Tuning an antibody against a Sinorhizobium OmpR/PhoB-type domain

The target is an OmpR/PhoB-type domain-containing protein from Sinorhizobium, possibly just one domain of the full protein.

Target sequence: MRGCLTPAEIRVFDKLLASGPEGIAKVDLSIHLFGDLGTAESKMNRTAKLVSRIRQKLDRYGYHIQRNPPLKHGVYRLIPEAA

The binder is an antibody Fv, with a heavy chain (HC) and a light chain (LC), each numbered sequentially. Residues without a chain label belong to the target.

Starting design: VH: QVQLVQSGAEVKKPGSSVKVSCKASGGSFSEYPYSWVRQAPGQGLEWMGWIIPPFGIPNYAQKFQGRVIITADESSNTAYMELNSLKSEDTAVYYCAKAEIIPLGEGGRNKRMVIDIWGQGTMVTVSS VL: DIVLTQTPLSLPVSLGDQASISCRSSQSLLFSNGNSALHWYLQKPGQSPKLLIYKASNRYSGVPDRFSGSGSGTDFTLKISRVEAEDLGVYFCSQGYYLTSHTFGAGTKLELK

This is the structural model for those sequences.
């Protein structure tokens, strides 16, 4: 088990890490986590909540989960703090 | 205070791989990044990369990208460095080291790593 | 990559001398609040490196006050006010300006005349 992360947070983070510099669409991340069941709004809200928890835990290490990178609305990507 | 104990010396043939372990004790393993630094005989220090254990985020020096794999196992408080496709030029002492994360900017910003505690080193000799 | 140039590469001294070691960075290591991402290590013969100074001028825990660091941005100096036998070895400067990379200077060997 990875110390400070819950099982759900591990699933989110591993997907973000695997998505690389292009990131992953929020919709696609929500389907990865919760499948097709439930409303899109509910899955998106739960996804955002998990991303927010992970973001707080990453802060001490100087990494960010960027939302809506330039020209990429509705995308999350993992980036290190710029110099 | 954290202590780092590395696996023993190894003799390897060219083209093979080596995996060095680094067991941490005396602190919280997951709290700190772990770096790997090597030193060829009579030479200076060469940073290879690091890992942030709870997230599994590795960073590799460009020279070693594609040949080095740095991993961490929280269940055993152990970091690992694997170097593939060994050549005689890879003969060196390999150090693991723990870093502190400190803010260098205002308001706690610009967090950067400072290597502070080093393991005893592992001699890896690559020869025919 | 950020290159660190140390001078001199070899520094012969007598015990009790003052020693001064320079490290120059190919780019500024300075952050807006005045901190510089430059650190100093000592590697004694047959031993692992040990941290002496971090952020250019801060002594690490247990480091004697005869060691002092100074400088900012690109030019840095490590001074030893009165060299003792236990101070002999190789001194390395190191930079951590970017989160994702580190480099070391080539080292300065402090040795007896």
């Amino acid at each position: 088990m990875r110390g400070c992360l819950t099982p759900a947070e591990i699933r989110v983070f591993d997907k973000l890490l695997a998505s690389g510099p292009e990131g992953i669409a929020k919709v696609d991340l929500s389907i990865h986590l919760f499948g097709d069941l439930g409303t899109a709004e509910s899955k998106m809200n739960r996804t955002a909540k998990l991303v927010s928890r992970i973001r707080q835990k990453l802060d001490r290490y100087g990494y960010h989960i960027q939302r809506n990178p330039p020209l990429k609305h509705g995308v999350y990507r993992l980036i290190p703090e710029a110099a | 205070q954290v202590q780092l104990v590395q696996s023993g010396a190894e003799v390897k043939k060219p083209g093979s791989s080596v995996k060095v372990s680094c067991k941490a004790s005396g602190g919280s393993f997951s709290e700190y990044p772990y770096s790997w630094v090597r030193q060829a005989p009579g030479q200076g220090l060469e940073w290879m990369g690091w890992i942030i254990p709870p997230f599994g985020i590795p960073n590799y020096a460009q020279k070693f990208q594609g040949r080095v794999i740095i991993t961490a196992d929280e269940s055993s408080n152990t970091a690992y460095m694997e170097l593939n496709s060994l050549k005689s030029e890879d003969t060196a002492v390999y150090y693991c080291a723990k870093a502190e994360i400190i803010p260098l900017g205002e308001g706690g910003r610009n967090k950067r790593m400072v290597i502070d505690i080093w393991g005893q080193g592992t001699m890896v000799t690559v020869s025919s | 990559d950020i290159v660190l140039t140390q001078t001199p590469l070899s520094l012969p001294v007598s015990l009790g001398d003052q020693a001064s070691i320079s490290c120059r960075s190919s780019q500024s290591l300075l952050f807006s609040n005045g901190n510089s991402a430059l650190h100093w290590y000592l590697q004694k013969p047959g031993q692992s490196p040990k941290l002496l100074i971090y952020k250019a001028s801060n002594r690490y825990s247990g480091v004697p006050d005869r060691f002092s660091g100074s400088g900012s941005g690109t030019d840095f100096t490590l001074k030893i006010s009165r060299v003792e036998a236990e101070d002999l070895g190789v001194y390395f400067c190191s930079q951590g300006y970017y989160l994702t990379s580190h480099t070391f200077g080539a080292g300065t060997k402090l040795e007896l005349k």

The site spans helical residues Phe13, Leu17, Ile54 and Lys57 through Tyr61, strand residues Tyr63, Leu78 and Pro80, and loop residues Arg2, Gly3, Leu5, Gly62 and Glu81 through Ala83. All structures and binding effects here are computed, not measured. The starting design has no reliably predicted position on the target.

What do HC I52Y, P54W and F55I do to CDR-H2?

Result: The variant ranks lower than the start. It gains two aromatic side chains and loses another, but neither design docks convincingly, so contacts cannot explain the difference.

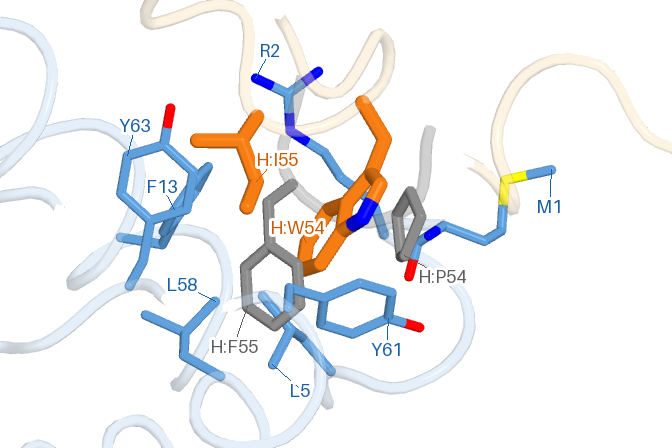
HC F55I and P54W near target Arg2, Leu5, Phe13 and Tyr61, with old side chains gray, new ones orange and target residues blue. Throughout, dashed lines are the polar contacts of just the one model drawn; the text goes by what most predictions agree on, which may be fewer bonds.

How do HC I57V and N59E fare with LC L99I?

Result: They are expected to hurt. CDR-H2 loses a methyl group and gains a negative charge, CDR-L3 swaps one hydrophobic shape for another, and the binding position stays uncertain.

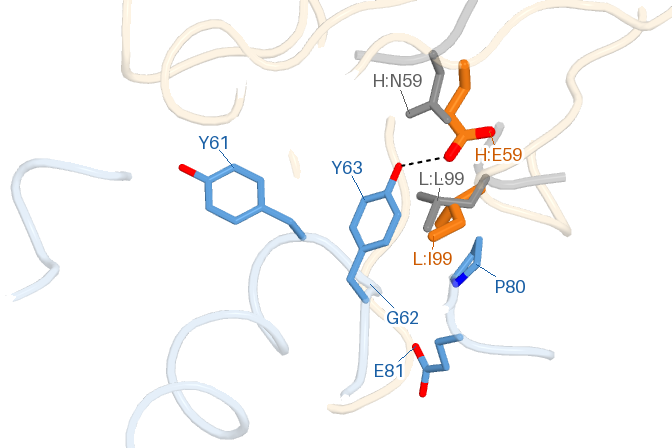
LC L99I and HC N59E near Tyr61, Tyr63 and Pro80.

What about HC E31S, I52F and I57V?

Result: This set ranks lower. Removing an acid from CDR-H1 and resizing two hydrophobic CDR-H2 residues yields no dependable interface.

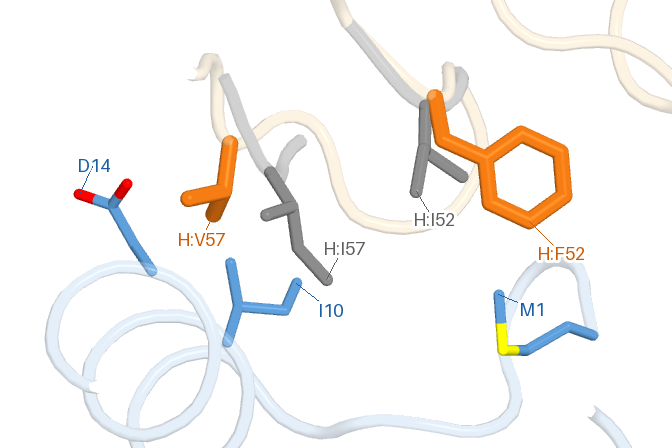
HC I57V and I52F near Met1, Ile10 and Asp14, with the old binder laid onto the new pose.

What happens with HC K111Q and LC Y98F?

Result: The pair is expected to hurt. CDR-H3 gives up a positive charge and CDR-L3 a hydroxyl, with docking still unresolved.

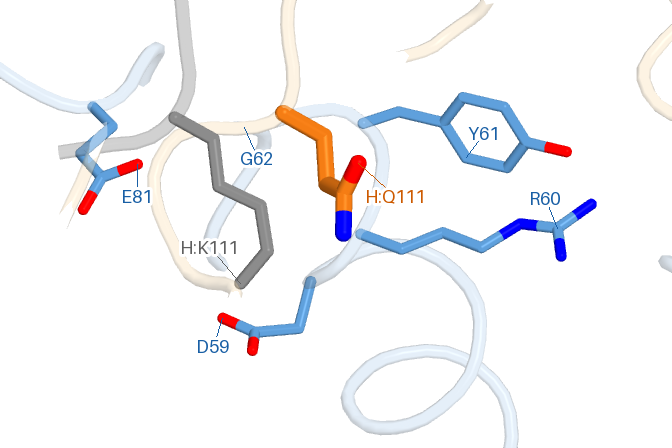
HC K111Q near Asp59, Arg60 and Glu81.

How does the target take HC P54F and N59V with LC T100F?

Result: The start again ranks higher. All three mutations add hydrophobic surface, but that does not settle the antibody anywhere.

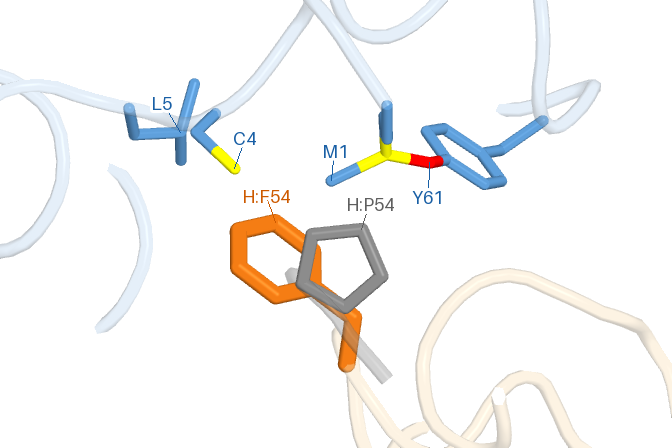
HC P54F near Cys4, Leu5 and Tyr61.

And HC P53K and N59I with LC Y97T?

Result: The variant ranks lower. A rigid CDR-H2 proline becomes a flexible lysine, a nearby amide turns hydrophobic and CDR-L3 loses a ring. No trustworthy contacts show which matters.

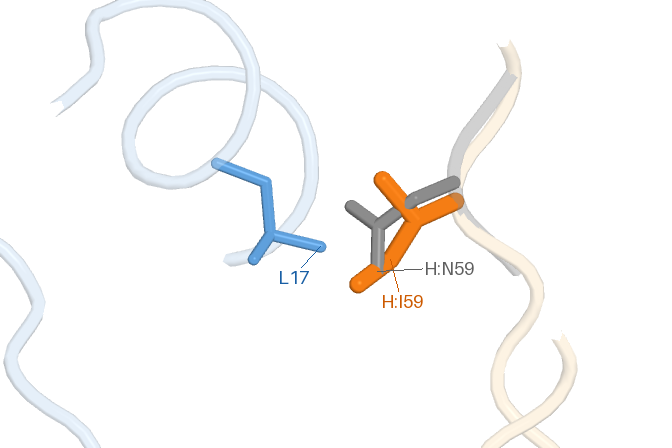
HC N59I near Leu17, with the old binder laid onto the new pose.

What comes of HC F55W and R112Y with LC L99I?

Result: Together they are expected to hurt. Despite the added aromatic bulk in CDR-H2 and CDR-H3, the placement remains doubtful.

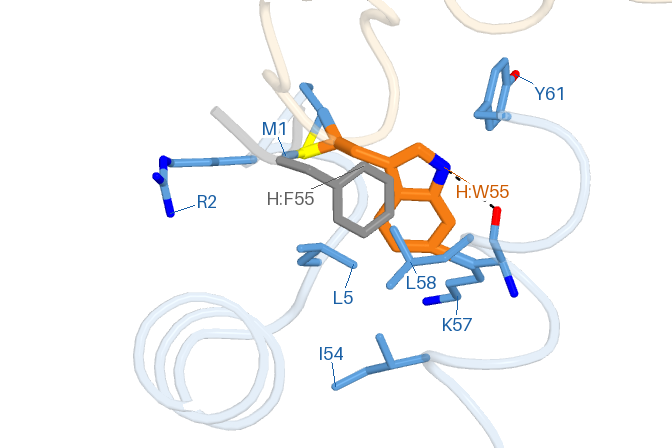
HC F55W near Leu5, Lys57, Leu58 and Tyr61.

How do the smaller side chains of HC S30G, P54A and N110S do?

Result: They rank below the start. The first two may loosen their loops, but no clear binding mode emerges to test that idea.

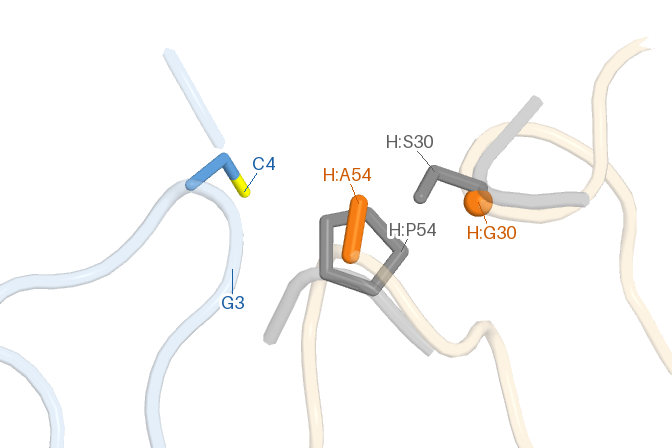
HC P54A and S30G near Gly3 and Cys4, with the old binder laid onto the new pose.

What if HC N110S is paired with HC R112L?

Result: This is expected to hurt too. CDR-H3 has a shorter polar residue and one less positive charge, and the interface stays undefined.

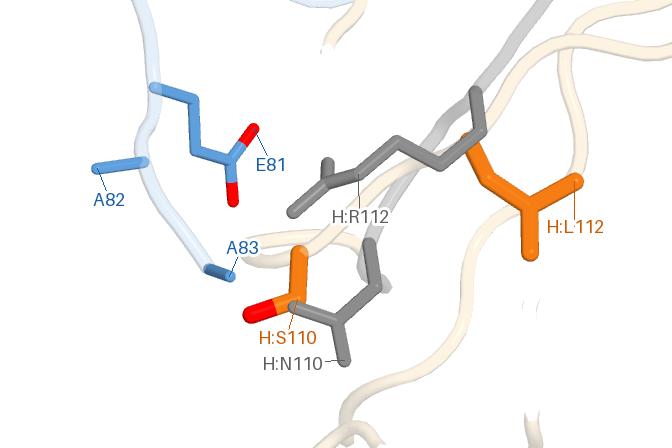
HC N110S and R112L near Glu81, Ala82 and Ala83.

Where do HC N59D, LC Y97H and LC T100Y land?

Result: They rank lower. An acid in CDR-H2 and new rings in CDR-L3 produce no credible docking, so the start is still the best design so far.

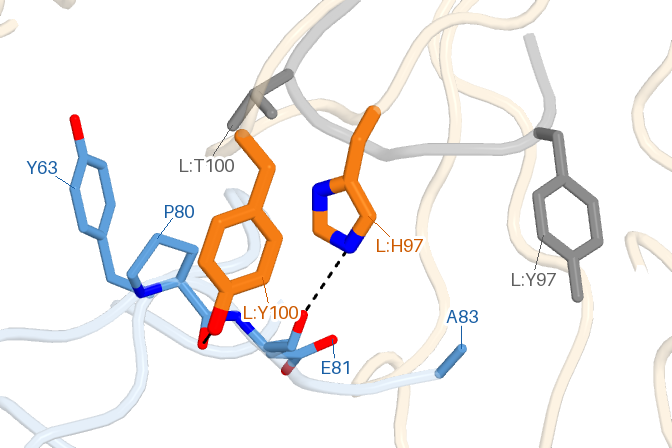
LC T100Y and Y97H near Tyr63, Pro80 and Ala83.

What if LC Y97H is paired with HC G56H?

Result: This variant ranks higher and becomes the best design so far. The antibody now has a well-defined position. HC His56, in CDR-H2, lies against Arg2 and hydrogen-bonds to it, while LC His97 rests on Ala83.

Histidine offers a flat ring and, when neutral, a hydrogen-bond acceptor, both of which suit arginine and neither of which a glycine side chain provides. That makes G56H a plausible contributor, though it is never tested alone. Both mutations carry forward.

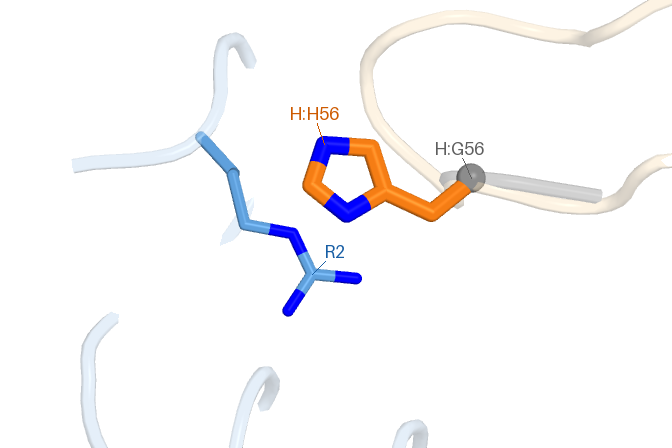
HC G56H beside Arg2.

With those in place, what do HC S30N, P58T and P103N do?

Result: The variant ranks far higher, and all three are kept. In CDR-H1, HC Asn30 retains the serine's backbone hydrogen bond to Tyr61, and the larger residue also reaches Gly3. HC positions 58 and 103 make no lasting target contact before or after. Meanwhile, HC Lys111 loses its salt bridge and hydrogen bond to Asp59.

These contacts hardly explain so large a gain. Replacing the prolines might let CDR-H2 and CDR-H3 adopt more suitable shapes, but the credit cannot be divided.

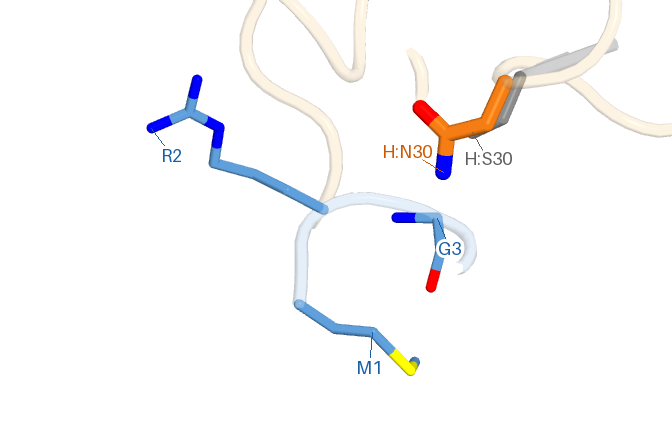
HC S30N near Met1, Arg2 and Gly3.

Next, how do HC P54L, F55R and N110T compare?

Result: They rank far lower, and the antibody loses its defined position. Beforehand, the backbone of HC Pro54 hydrogen-bonds to Arg2, HC Asn110 hydrogen-bonds to Glu81, and HC Phe55 nestles among Leu5, Phe13, Lys57, Leu58 and Tyr61.

Arginine would bring a positive charge into that largely hydrophobic patch, next to Lys57. This is a likely problem, although the other mutations may share the blame.

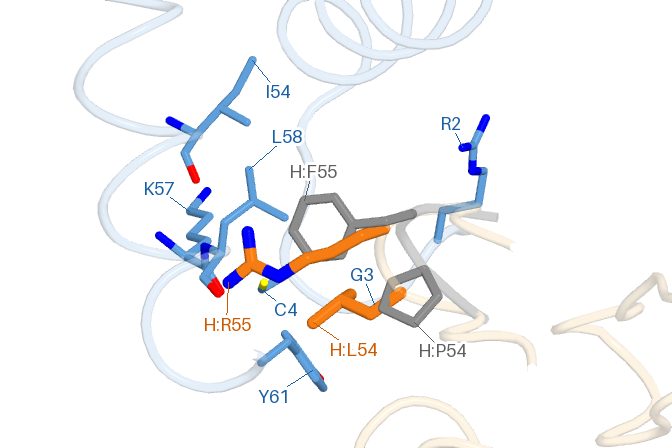
HC F55R and P54L near Arg2, Lys57, Leu58 and Tyr61, with the variant laid onto the earlier design's pose.

What is the effect of HC I101V and N110S with LC Y60E?

Result: The set is expected to help, making a new best design so far. In CDR-H3, HC Val101 only grazes Arg60 and Tyr61, where isoleucine sat snugly. HC Ser110 keeps the backbone hydrogen bond to Glu81 but drops the one from asparagine's side chain. LC Glu60, in CDR-L2, has no persistent target contact, like the tyrosine before it.

Elsewhere, HC Lys111 regains its salt bridge with Asp59, and HC Glu31 loses a backbone hydrogen bond to Arg60. Smaller side chains may let CDR-H3 settle in a way that favors the salt bridge. N110S also appears in two earlier variants that rank lower, so it is no benefit in every setting.

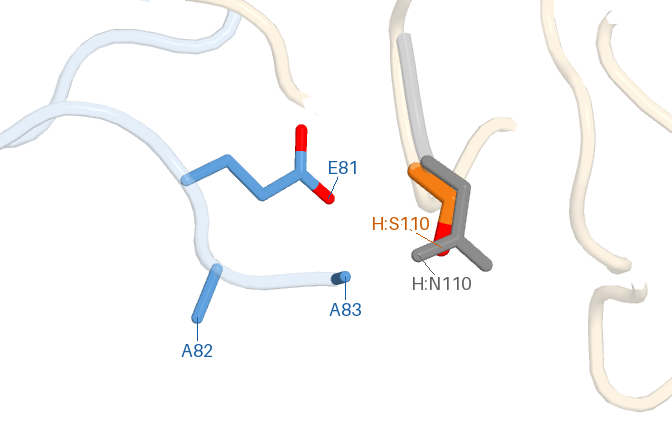
HC N110S near Glu81, Ala82 and Ala83.

What about the conservative trio of HC N59S, HC M113L and LC L99I?

Result: It ranks lower. HC Ser59 preserves the asparagine's hydrogen bond to Tyr63, but HC Leu113 loses the methionine's faint touch on Tyr61. LC Ile99 still meets Tyr63 and Pro80 while giving up Gly62, and HC Lys111 no longer lies against Asp59.

Isoleucine branches closer to the backbone than leucine and may fit this surface less well. All three variants carrying L99I rank lower, though none isolates it.

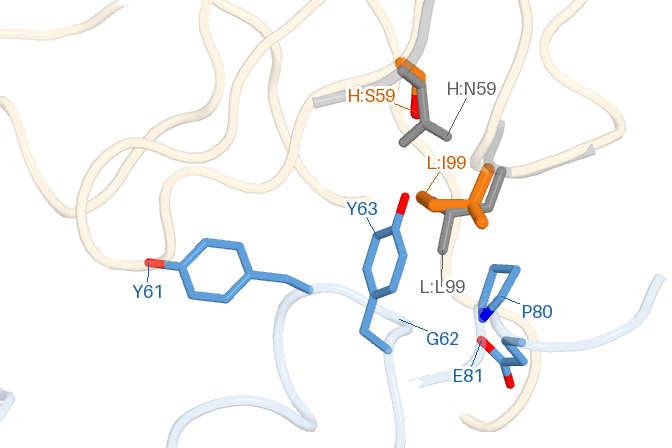
LC L99I and HC N59S near Gly62, Tyr63 and Pro80.

How does the interface respond to HC P54G, F55W and K111N?

Result: The combination is expected to hurt badly. HC Trp55 keeps the phenylalanine's neighbors and adds Ile54, but HC Gly54 loses the backbone hydrogen bond to Arg2 and merely brushes it. HC Asn111 contacts only Arg60, hydrogen-bonding to its backbone. Gone are lysine's salt bridge with Asp59, its contact with Gly62 and its backbone bond to Glu81.

HC Asn30 and HC Ser110 also lose their backbone bonds, and HC Ile57 leaves Leu78. New contacts from HC Arg109 to His64 and HC Met113 to Tyr61 apparently do not compensate. Proline may hold CDR-H2 in shape, and asparagine lacks lysine's reach and charge.

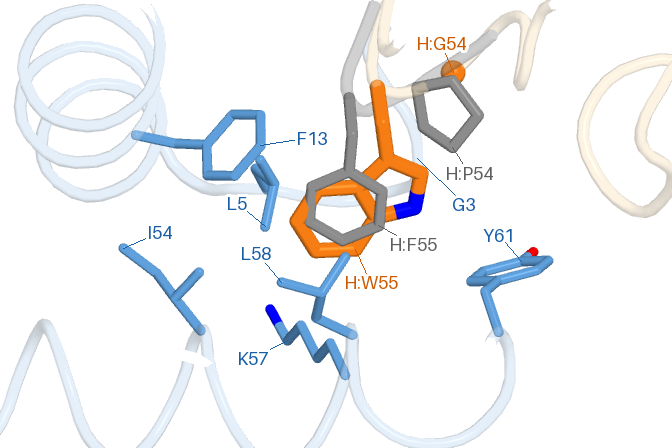
HC F55W and P54G near Leu5, Phe13, Ile54 and Tyr61.

What do HC S110Y and K111Y do alongside LC T100V?

Result: The variant ranks far lower and no longer docks reliably. In the best design so far, HC Ser110 and HC Lys111 both bond to Glu81 through their backbones, the lysine pairs with Asp59, and LC Thr100 sits against Pro80. Tyrosine cannot form that salt bridge, and two adjacent rings may crowd the loop. Valine is close to threonine in size, but its role is unknown.

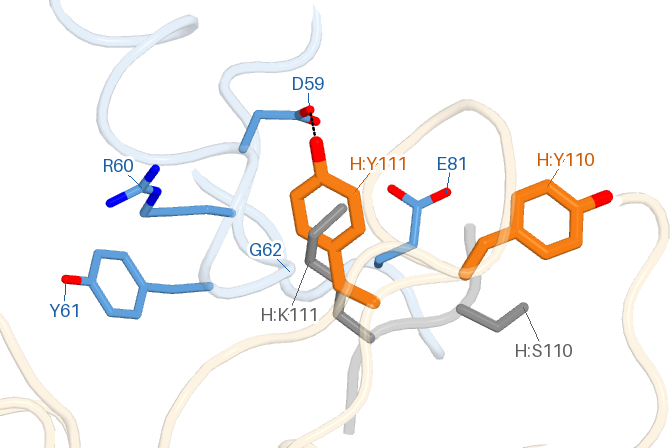
HC K111Y and S110Y near Asp59, Arg60 and Glu81.

And what of HC I57Y with HC S110P?

Result: The pair ranks far lower, and the antibody shifts on the target. HC Ile57 fits against Phe13, Tyr63 and Leu78, whereas tyrosine finds no stable partner. HC Pro110 loses the serine's backbone bond to Glu81. Also lost are the contacts of HC Pro54 with Arg2, HC Phe55 with Tyr61 and HC Lys111 with Asp59.

Tyrosine may be too bulky here, and proline both restricts the backbone and removes its NH donor. Either could displace the antibody.

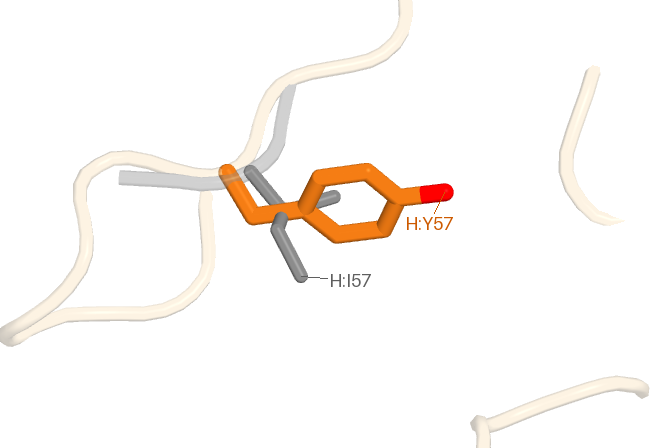
HC I57Y, with the old binder laid onto the new pose and no target residue close enough to draw.

The best design overall carries HC S30N, G56H, P58T, I101V, P103N and N110S with LC Y60E and Y97H. It ranks far higher than the start, and its interface is predicted with confidence.

Final design: VH: QVQLVQSGAEVKKPGSSVKVSCKASGGSFNEYPYSWVRQAPGQGLEWMGWIIPPFHITNYAQKFQGRVIITADESSNTAYMELNSLKSEDTAVYYCAKAEVINLGEGGRSKRMVIDIWGQGTMVTVSS VL: DIVLTQTPLSLPVSLGDQASISCRSSQSLLFSNGNSALHWYLQKPGQSPKLLIYKASNRESGVPDRFSGSGSGTDFTLKISRVEAEDLGVYFCSQGHYLTSHTFGAGTKLELK

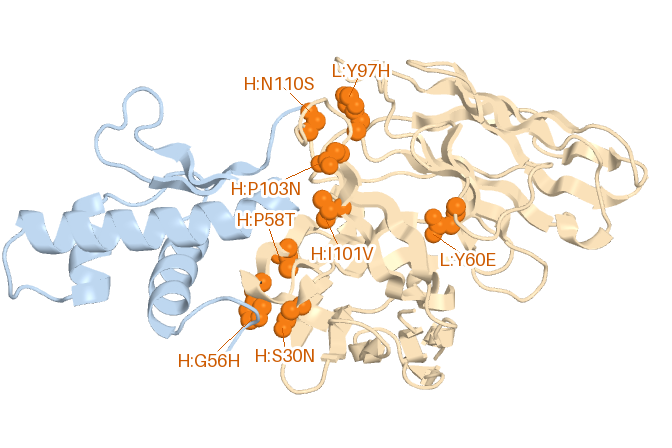
The final complex, with the target pale blue, the binder pale orange and side chains that differ from the start as orange spheres.

The predictions favor a hydrophobic center supplied by CDR-H2. HC Phe55 fills the patch around Leu5, Phe13, Leu58 and Tyr61, HC Ile57 meets Phe13, Tyr63 and Leu78, and HC Ile52 lies against Tyr61 and Tyr63. LC Leu99 extends this over Gly62 and Pro80, with LC His97 and LC Tyr98 on Ala83.

Around that center, they favor matched polar partners: HC Lys111 for Asp59, HC Glu31 for Arg60, HC Asn59 for Tyr63, and HC Pro54 and HC His56 beside Arg2. HC Asn30 and HC Glu31 hold Tyr61 through their backbones, while a small residue at HC 110 suits the backbone bonding to Glu81.

They disfavor charge at HC 55, replacing HC Pro54 or HC Lys111, a large ring at HC 57, and tyrosine or proline at HC 110. Since every variant combines mutations, each of these single-position preferences remains an inference.